# Mutating a nanobody against FliW

The target was the flagellar assembly factor FliW from *Thermosipho africanus*.

Target sequence: MKYNTRLGEIEINENEIITFEKGIPGFEHLRKFSVISLKDTLPILWLVSLEDENVSLPIIDPWIVDKNYEIEISNEDIKELEIEDKEKVAVWAILTIPSGHPEETTVNLRAPIVINMEKGKGKQIILDTEKYKIKHKLSEFSFQE

Starting nanobody, numbered sequentially along the chain: QWQLVESGGGLVQAGGSLRLSCTASGFTSNIVIAGWYRQTAGNEREWVAFIIGSNLIDYADSVEGRFTISRDNAKNTVYLQMNSLKPEDTAVYYCAAWVYNLTTKRLRLYWGQGTPVTVSS

Computed backbone of the complex, before any changes:
């Protein structure tokens, strides 16, 4: 199946569709997404709406940003996402790349996207911790050892 | 040390063209997000253009239609093609980029040293 996006036209198989039952905060009306890899933007991936061609969210492996990143998924979220095997769960952090100020790119480490790759279910989960922020400047991690 | 290296600046007459290059060197890496900036003496650095990957591009209003940003993945280089140059385009041009080191798996922001561009009347 082919879809138009800000990244161009893409082809998505049915097993690559991820359902966000309650959408994503700010996009609650959008339920169907896919994760797209483009060679030219690695390690940035794209969480692409299959329902609105103007919605493509840049995402990154949070452990690339902070090697010490820790995530605890609540029992309620485990049940909602139908997680049975942690090895089949993907975790992504959303980037915000400001127009005119790409050097001020931020990463959301407080509310990661969690995907059950086996069931094709996703949710943005807000971590119950004060360790992480919604807006970390990506540059703050450039000086870590 | 690892850095971004700009080249292609110089003196040109109004209406002329220059192509600036910004190359990531020193280790196996990918430029992920890159931008061009310019600065005149006594003023803050002004954003000019950025590119994510090969096709996600934006420009400052003052240069749109005259400047084109592009990249060559094989050379790990970002370009700024500057056409229809005006005296007000005179500045030191800097590139900045988020560069992913494929060996260390680290993403870091680097700035170039700058390349001067002078546009004469």
């Amino acid at each position: 199946m082919k879809y138009n996006t800000r990244l161009g036209e893409i082809e998505i198989n049915e097993n690559e569709i991820i359902t966000f039952e309650k959408g994503i905060p700010g996009f609650e009306h959008l339920r169907k997404f896919s994760v797209i890899s483009l060679k030219d933007t690695l390690p940035i991936l794209w969480l692409v709406s299959l329902e609105d061609e103007n919605v493509s969210l840049p995402i990154i492996d949070p452990w690339i940003v902070d090697k010490n990143y820790e995530i605890e998924i609540s029992n309620e979220d485990i049940k909602e996402l139908e997680i049975e095997d942690k090895e089949k769960v993907a975790v992504w952090a959303i980037l915000t790349i400001p127009s005119g100020h790409p050097e001020e790119t931020t990463v959301n480490l407080r509310a990661p996207i969690v995907i059950n790759m086996e069931k094709g279910k996703g949710k943005q989960i807000i971590l119950d911790t004060e360790k992480y922020k919604i807006k970390h400047k990506l540059s703050e991690f450039s000086f870590q050892e | 040390q690892w850095q971004l290296v700009e080249s292609g600046g110089g003196l040109v007459q109004a209406g002329g063209s220059l192509r600036l290059s910004c190359t990531a060197s020193g280790f196996t890496s990918n430029i992920v997000i890159a931008g061009w900036y310019r600065q005149t003496a006594g003023n803050e650095r002004e954003w000019v253009a950025f590119i994510i990957g090969s096709n996600l591009i934006d420009y400052a209003d003052s240069v749109e239609g005259r400047f084109t940003i592009s990249r060559d993945n094989a050379k790990n280089t970002v370009y700024l093609q500057m056409n229809s140059l005006k005296p007000e385009d005179t500045a030191v041009y800097y590139c900045a980029a988020w560069v992913y080191n494929l060996t260390t798996k680290r993403l870091r922001l680097y700035w170039g040293q700058g390349t001067p561009v002078t546009v004469s009347s």

All structures and binding outcomes here came from computation rather than experiment.

## Arg108 to Gln

The binder's Arg108, in CDR3, lay against the target's Ser142 and hydrogen-bonded to its backbone. Relative to the starting design, mutation to Gln made the nanobody a roughly equivalent predicted binder. Gln kept both interactions, suggesting that neither required a positive charge. Arg108 was retained.

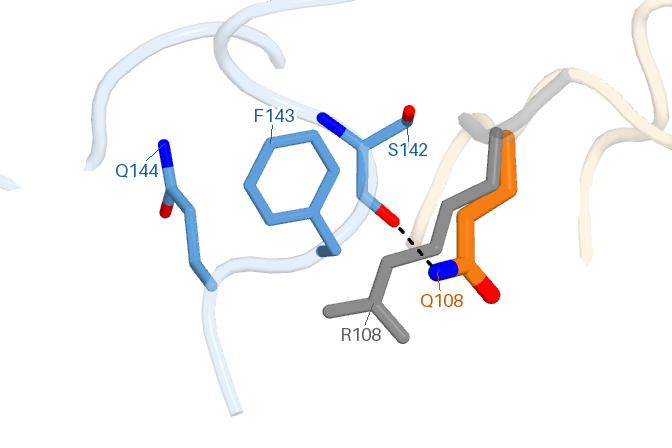
Arg108 to Gln near target Ser142, Phe143 and Gln144, with the old side chain gray, the new one orange and target residues blue. Throughout, dashed lines are the polar contacts of just the one model drawn; some don't hold up in repeat predictions, and the text doesn't count them.

## Asp58 to Glu, Lys105 to Arg and Leu109 to Phe

In the binder's CDR2, Asp58 hydrogen-bonded to target Ser99. In CDR3, Lys105 grazed target Ile64, and Leu109 rested on target Glu103. The three mutations left the predicted hold on FliW tighter, and this variant became the running best.

Glu58 kept the hydrogen bond and also settled against Ser99, plausibly through its longer reach. Arg105 remained peripheral, and Phe109 still met Glu103. No single mutation could be credited.

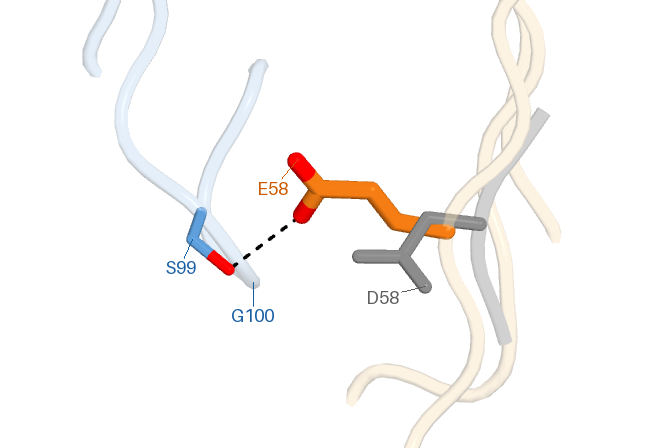
Asp58 to Glu near target Ser99 and Gly100.

## Phe50 to Trp, Leu56 to Tyr and Glu58 to Leu

Within CDR2, Phe50 touched target Ser99 and Pro102, Leu56 touched target Leu7 and Trp46, and Glu58 hydrogen-bonded to Ser99. Given these mutations, the nanobody was expected to bind worse, and they were dropped.

Trp50 reached target Ile97, and Tyr56 hydrogen-bonded to target Arg6, but the nonpolar Leu58 lost the bond to Ser99. That loss, or crowding by the larger rings, may have outweighed the gains.

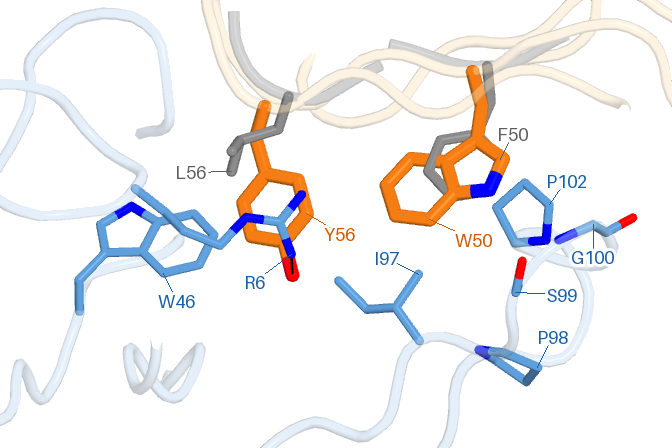
Phe50 to Trp and Leu56 to Tyr near target Arg6, Trp46, Ile97 and Pro102.

## Arg108 to His

In the running best, Arg108 only brushed target Ser142 and Glu145. The His variant was predicted to be about as good a binder. His lay against target Ser142 and Phe143 and hydrogen-bonded to the latter's backbone, so extra contact near FliW's C-terminus apparently added little. Arg108 stayed.

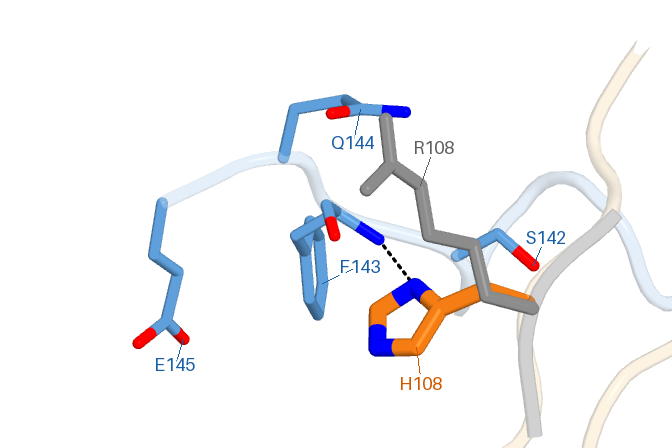
Arg108 to His near target Ser142 through Glu145.

## Asn30 to Arg

Asn30, in the binder's CDR1, made glancing contact with target Leu42. With Arg there, the modelled binder performed like the running best. The longer side chain merely skimmed target Lys39 and Leu42, probably too lightly to matter, and was not adopted.

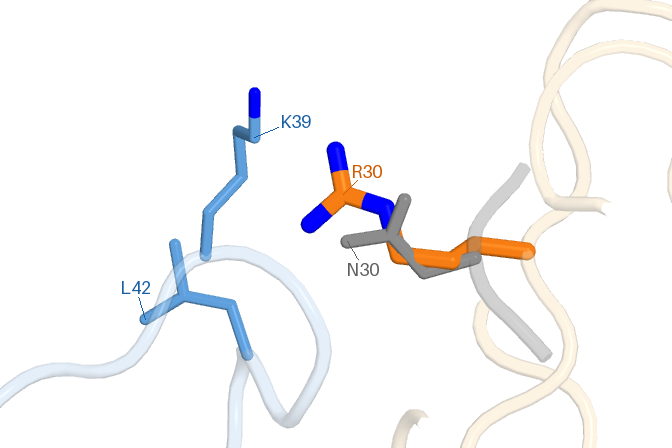
Asn30 to Arg near target Lys39 and Leu42.

## Asn30 to Tyr, Ile31 to Lys and Ser54 to His

CDR1's Asn30 and Ile31 grazed target Leu42 and Asp40, respectively, while CDR2's Ser54 hydrogen-bonded to Asp40. Relative to the running best, these mutations made the nanobody a poorer predicted binder and were discarded.

His54 preserved the bonding to Asp40, Tyr30 stayed marginal, and Lys31 found no steady partner. Elsewhere, contacts with target Leu7, Ile64 and Ser139 lapsed, so the cost may have been indirect.

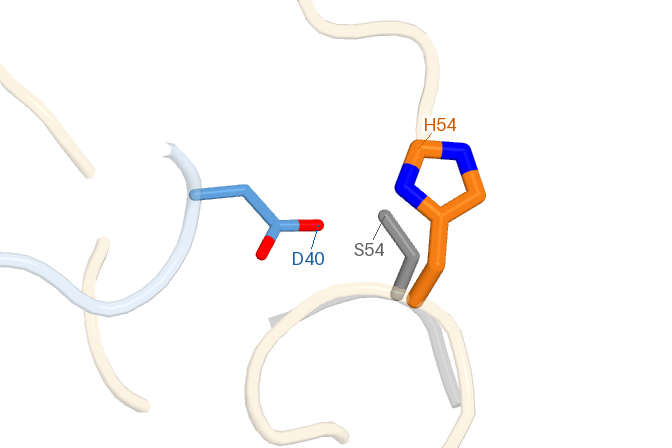
Ser54 to His beside target Asp40.

## Val32 to Asn, Ile33 to Leu and Phe109 to Tyr

In CDR1, Val32 covered target Pro43 and Ile44, and Ile33 met target Ile44, Ile97 and Pro102. CDR3's Phe109 rested on target Glu103. The mutations left the predicted hold far looser and were rejected.

Asn32 gave up its nonpolar partners and hydrogen-bonded to the backbone of target Thr41. Leu33 lost Pro102, while Tyr109 kept Glu103. The binder's Trp98 also lost its bond to the Pro102 backbone. Placing an amide on a hydrophobic patch was a plausible cause, though it was not tested alone.

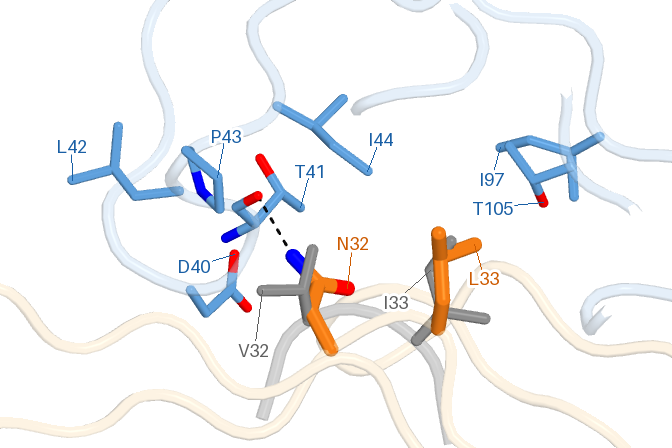
Val32 to Asn and Ile33 to Leu near target Thr41, Pro43, Ile44 and Ile97.

## Tyr100 to Phe

Tyr100, in CDR3, sat against target Pro43 and Ile64. Given Phe instead, the nanobody was expected to bind slightly better, and this variant became the running best. The ring kept both partners. Since Phe is Tyr without the hydroxyl, the small gain may have reflected a better match to this nonpolar surface.

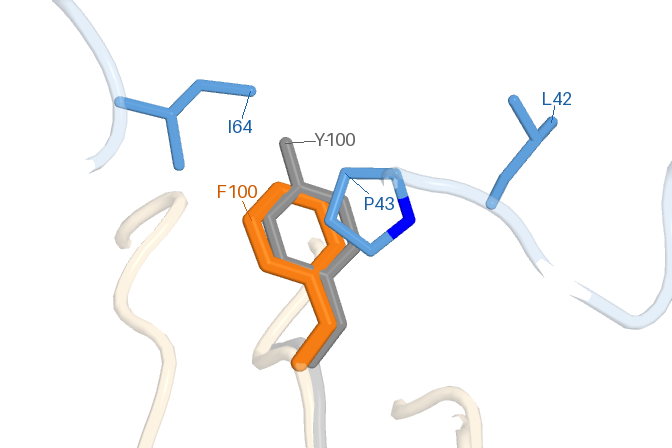
Tyr100 to Phe near target Leu42, Pro43 and Ile64.

## Gly53 to Asn

Gly53, in CDR2, scarcely reached target Asp40 and Thr41. The Asn variant was computed to be about as good a binder as the running best. Asn leaned on Thr41, but its neighbor Ser54 lost a hydrogen bond to Asp40, perhaps cancelling the benefit. Gly53 was kept.

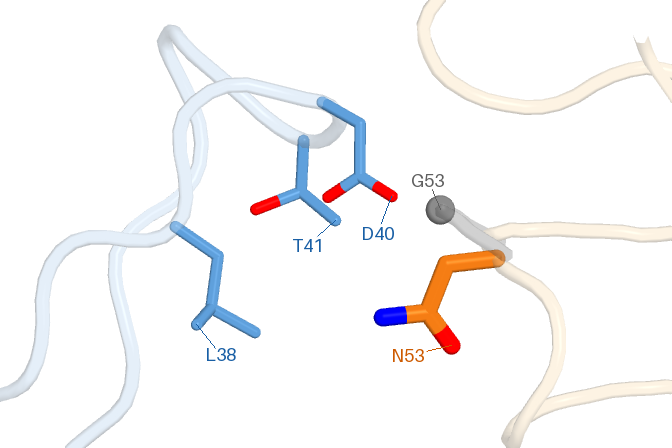
Gly53 to Asn near target Leu38, Asp40 and Thr41.

## Arg108 to Trp

The binder's Arg108 now touched target Ser142 and hydrogen-bonded to the backbone of target Gln144. With Trp, the modelled binder underperformed the running best, so Arg remained.

Trp spread across target Ser142, Phe143 and Gln144 without a hydrogen bond. Since Gln and His had been tolerated, this site seemed to suit polar side chains better than a bulky hydrophobic one.

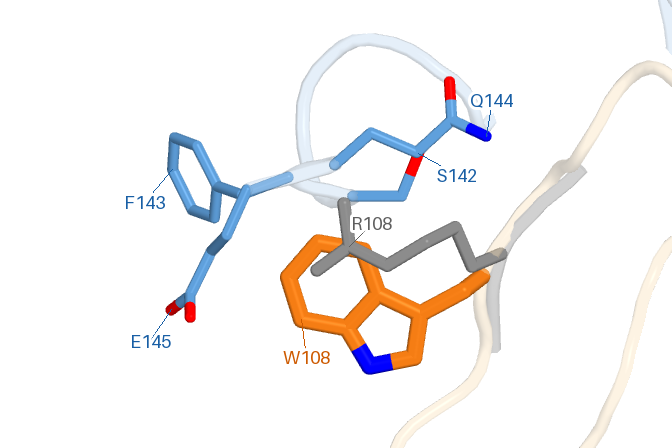
Arg108 to Trp near target Ser142 through Glu145.

## Trp98 to Gln

Trp98, in CDR3, hydrogen-bonded to the backbone of target Pro102 and nestled against target Glu103, Thr105 and Leu138. Relative to the running best, Gln made the nanobody a poorer predicted binder and was not kept.

The nanobody docked differently, with Gln98 touching target Trp63 and bonding to target Asp61 and the Val91 backbone. Trp's combination of a broad ring and a hydrogen-bond donor probably anchored the original orientation.

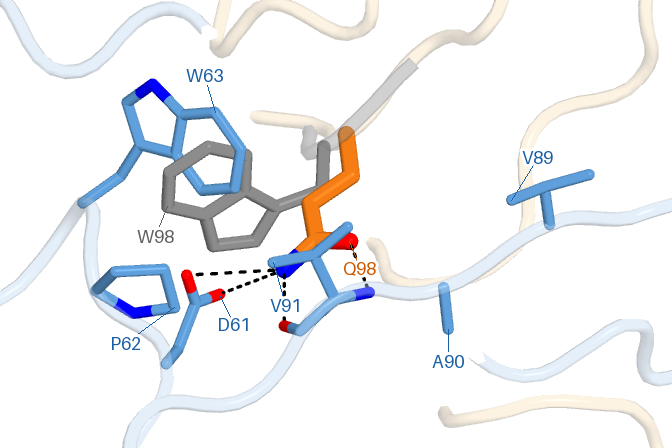
Trp98 to Gln near target Asp61, Trp63 and Val91, with the old binder laid onto the new pose.

## Asn30 to Ser

CDR1's Asn30 lightly touched target Lys39 and Leu42. Mutation to Ser left the predicted hold essentially as it was. Ser only grazed Leu42, which, as with Arg, suggested a position at the rim that contributed little. Asn30 stayed.

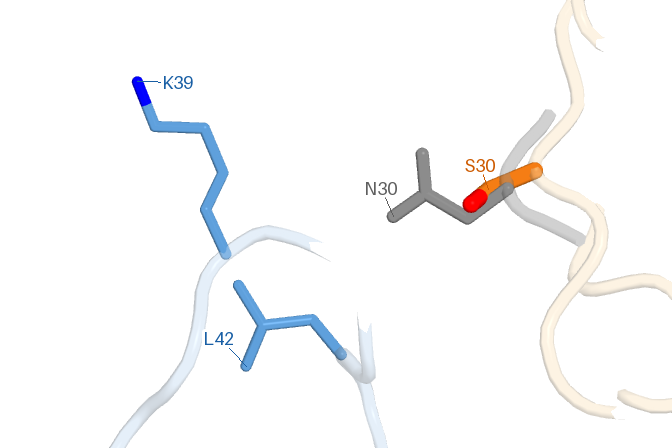
Asn30 to Ser near target Lys39 and Leu42.

## Ile52 to Ser, Leu56 to Trp and Phe100 to Val

In CDR2, Ile52 contacted target Trp46 and Ile97, and Leu56 contacted target Arg6, Leu7 and Trp46. CDR3's Phe100 covered target Pro43 and Ile64. Given these mutations, the nanobody was expected to bind far worse, and they were dropped.

The complex could not be modelled reliably, so no new contacts could explain the result. Shrinking two hydrophobic side chains while enlarging another may have spoiled the fit.

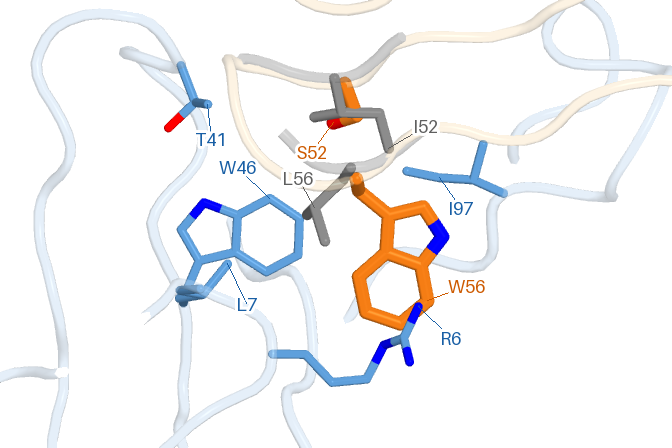
Leu56 to Trp and Ile52 to Ser near target Arg6, Leu7, Trp46 and Ile97.

## Leu107 to Ile

Leu107, in CDR3, made only faint contact with target Ile60, Leu138 and Ser142. The Ile variant was a better predicted binder than the running best and replaced it. Ile107 fitted against Leu138. Because Leu and Ile are isomers, the gain probably came from shape, with branching nearer the backbone placing nonpolar surface where the target could meet it.

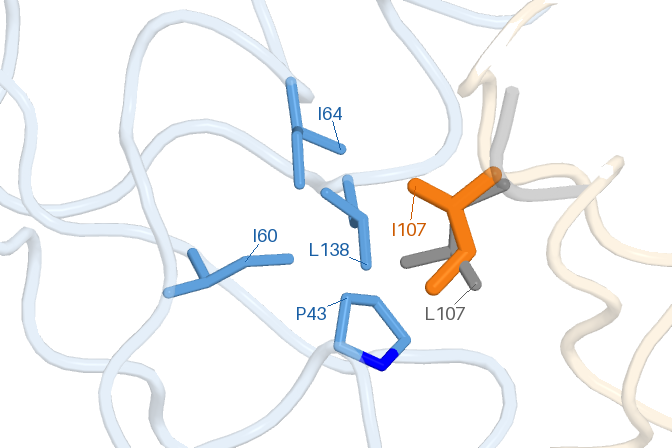
Leu107 to Ile near target Pro43, Ile60, Ile64 and Leu138.

## Phe50 to Met, Ser54 to Tyr and Phe100 to Asp

CDR2's Phe50 rested on target Pro102, and Ser54 hydrogen-bonded to target Asp40, while CDR3's Phe100 covered target Pro43 and Ile64. With all three mutated, the modelled binder fell far short of the running best and was set aside.

Met50 kept Pro102 and added target Ile97, and Tyr54 still engaged Asp40, but Asp100 lost Ile64. A carboxylate is costly to strip of water against a nonpolar surface, making Asp100 a likely, though unproven, cause.

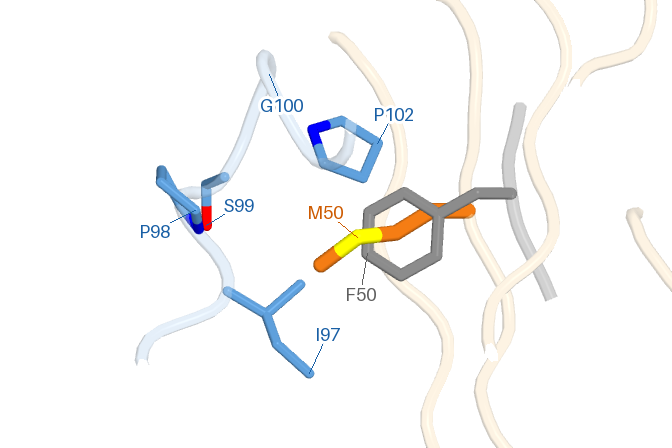
Phe50 to Met near target Ile97, Ser99 and Pro102.

## Ser54 to Lys

CDR2's Ser54 hydrogen-bonded to target Asp40. Relative to the running best, Lys made the nanobody a roughly equivalent predicted binder. Lys54 bonded to Asp40 through its backbone and formed no salt bridge, which may explain why the complementary charge brought no gain. Ser54 was retained.

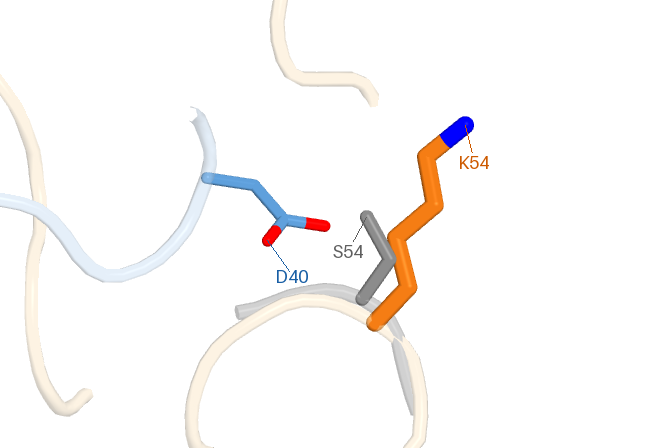
Ser54 to Lys beside target Asp40.

## The final design and what FliW favored

The overall best carried Asp58 to Glu, Tyr100 to Phe, Lys105 to Arg, Leu107 to Ile and Leu109 to Phe. It was predicted to bind far better than the start, with moderate confidence in its modelled interface.

Final sequence: QWQLVESGGGLVQAGGSLRLSCTASGFTSNIVIAGWYRQTAGNEREWVAFIIGSNLIEYADSVEGRFTISRDNAKNTVYLQMNSLKPEDTAVYYCAAWVFNLTTRRIRFYWGQGTPVTVSS

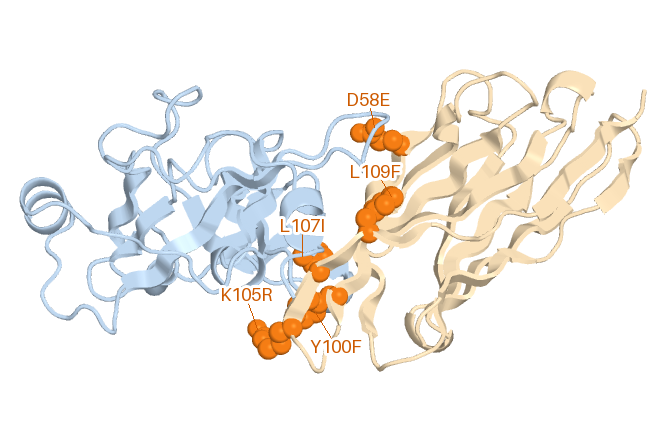
The final complex, with the target pale blue, the binder pale orange and the mutated side chains as orange spheres.

The predictions favored well-fitted hydrophobic side chains on the binder: Val32 and Phe100 around target Pro43, Ile33 and Ile52 around target Ile97, Phe50 on target Pro102, Leu56 on target Trp46, and Ile107 on target Leu138. Trp98 appeared to anchor the arrangement. Of these positions, only 98, 100 and 107 were tested singly.

Among polar contacts, the favored design offered hydrogen bonds from Glu58 to target Ser99, from Ser54 and framework Asn73 to target Asp40, and from framework Tyr37 to target Glu103. Binder positions 30, 53, 54 and 108 accepted single polar replacements without predicted benefit.

The predictions argued against replacing Trp98 with Gln or placing Trp at 108. Less directly, combined mutations warned against polar or charged side chains at 32, 52 and 100, and against large rings at 56.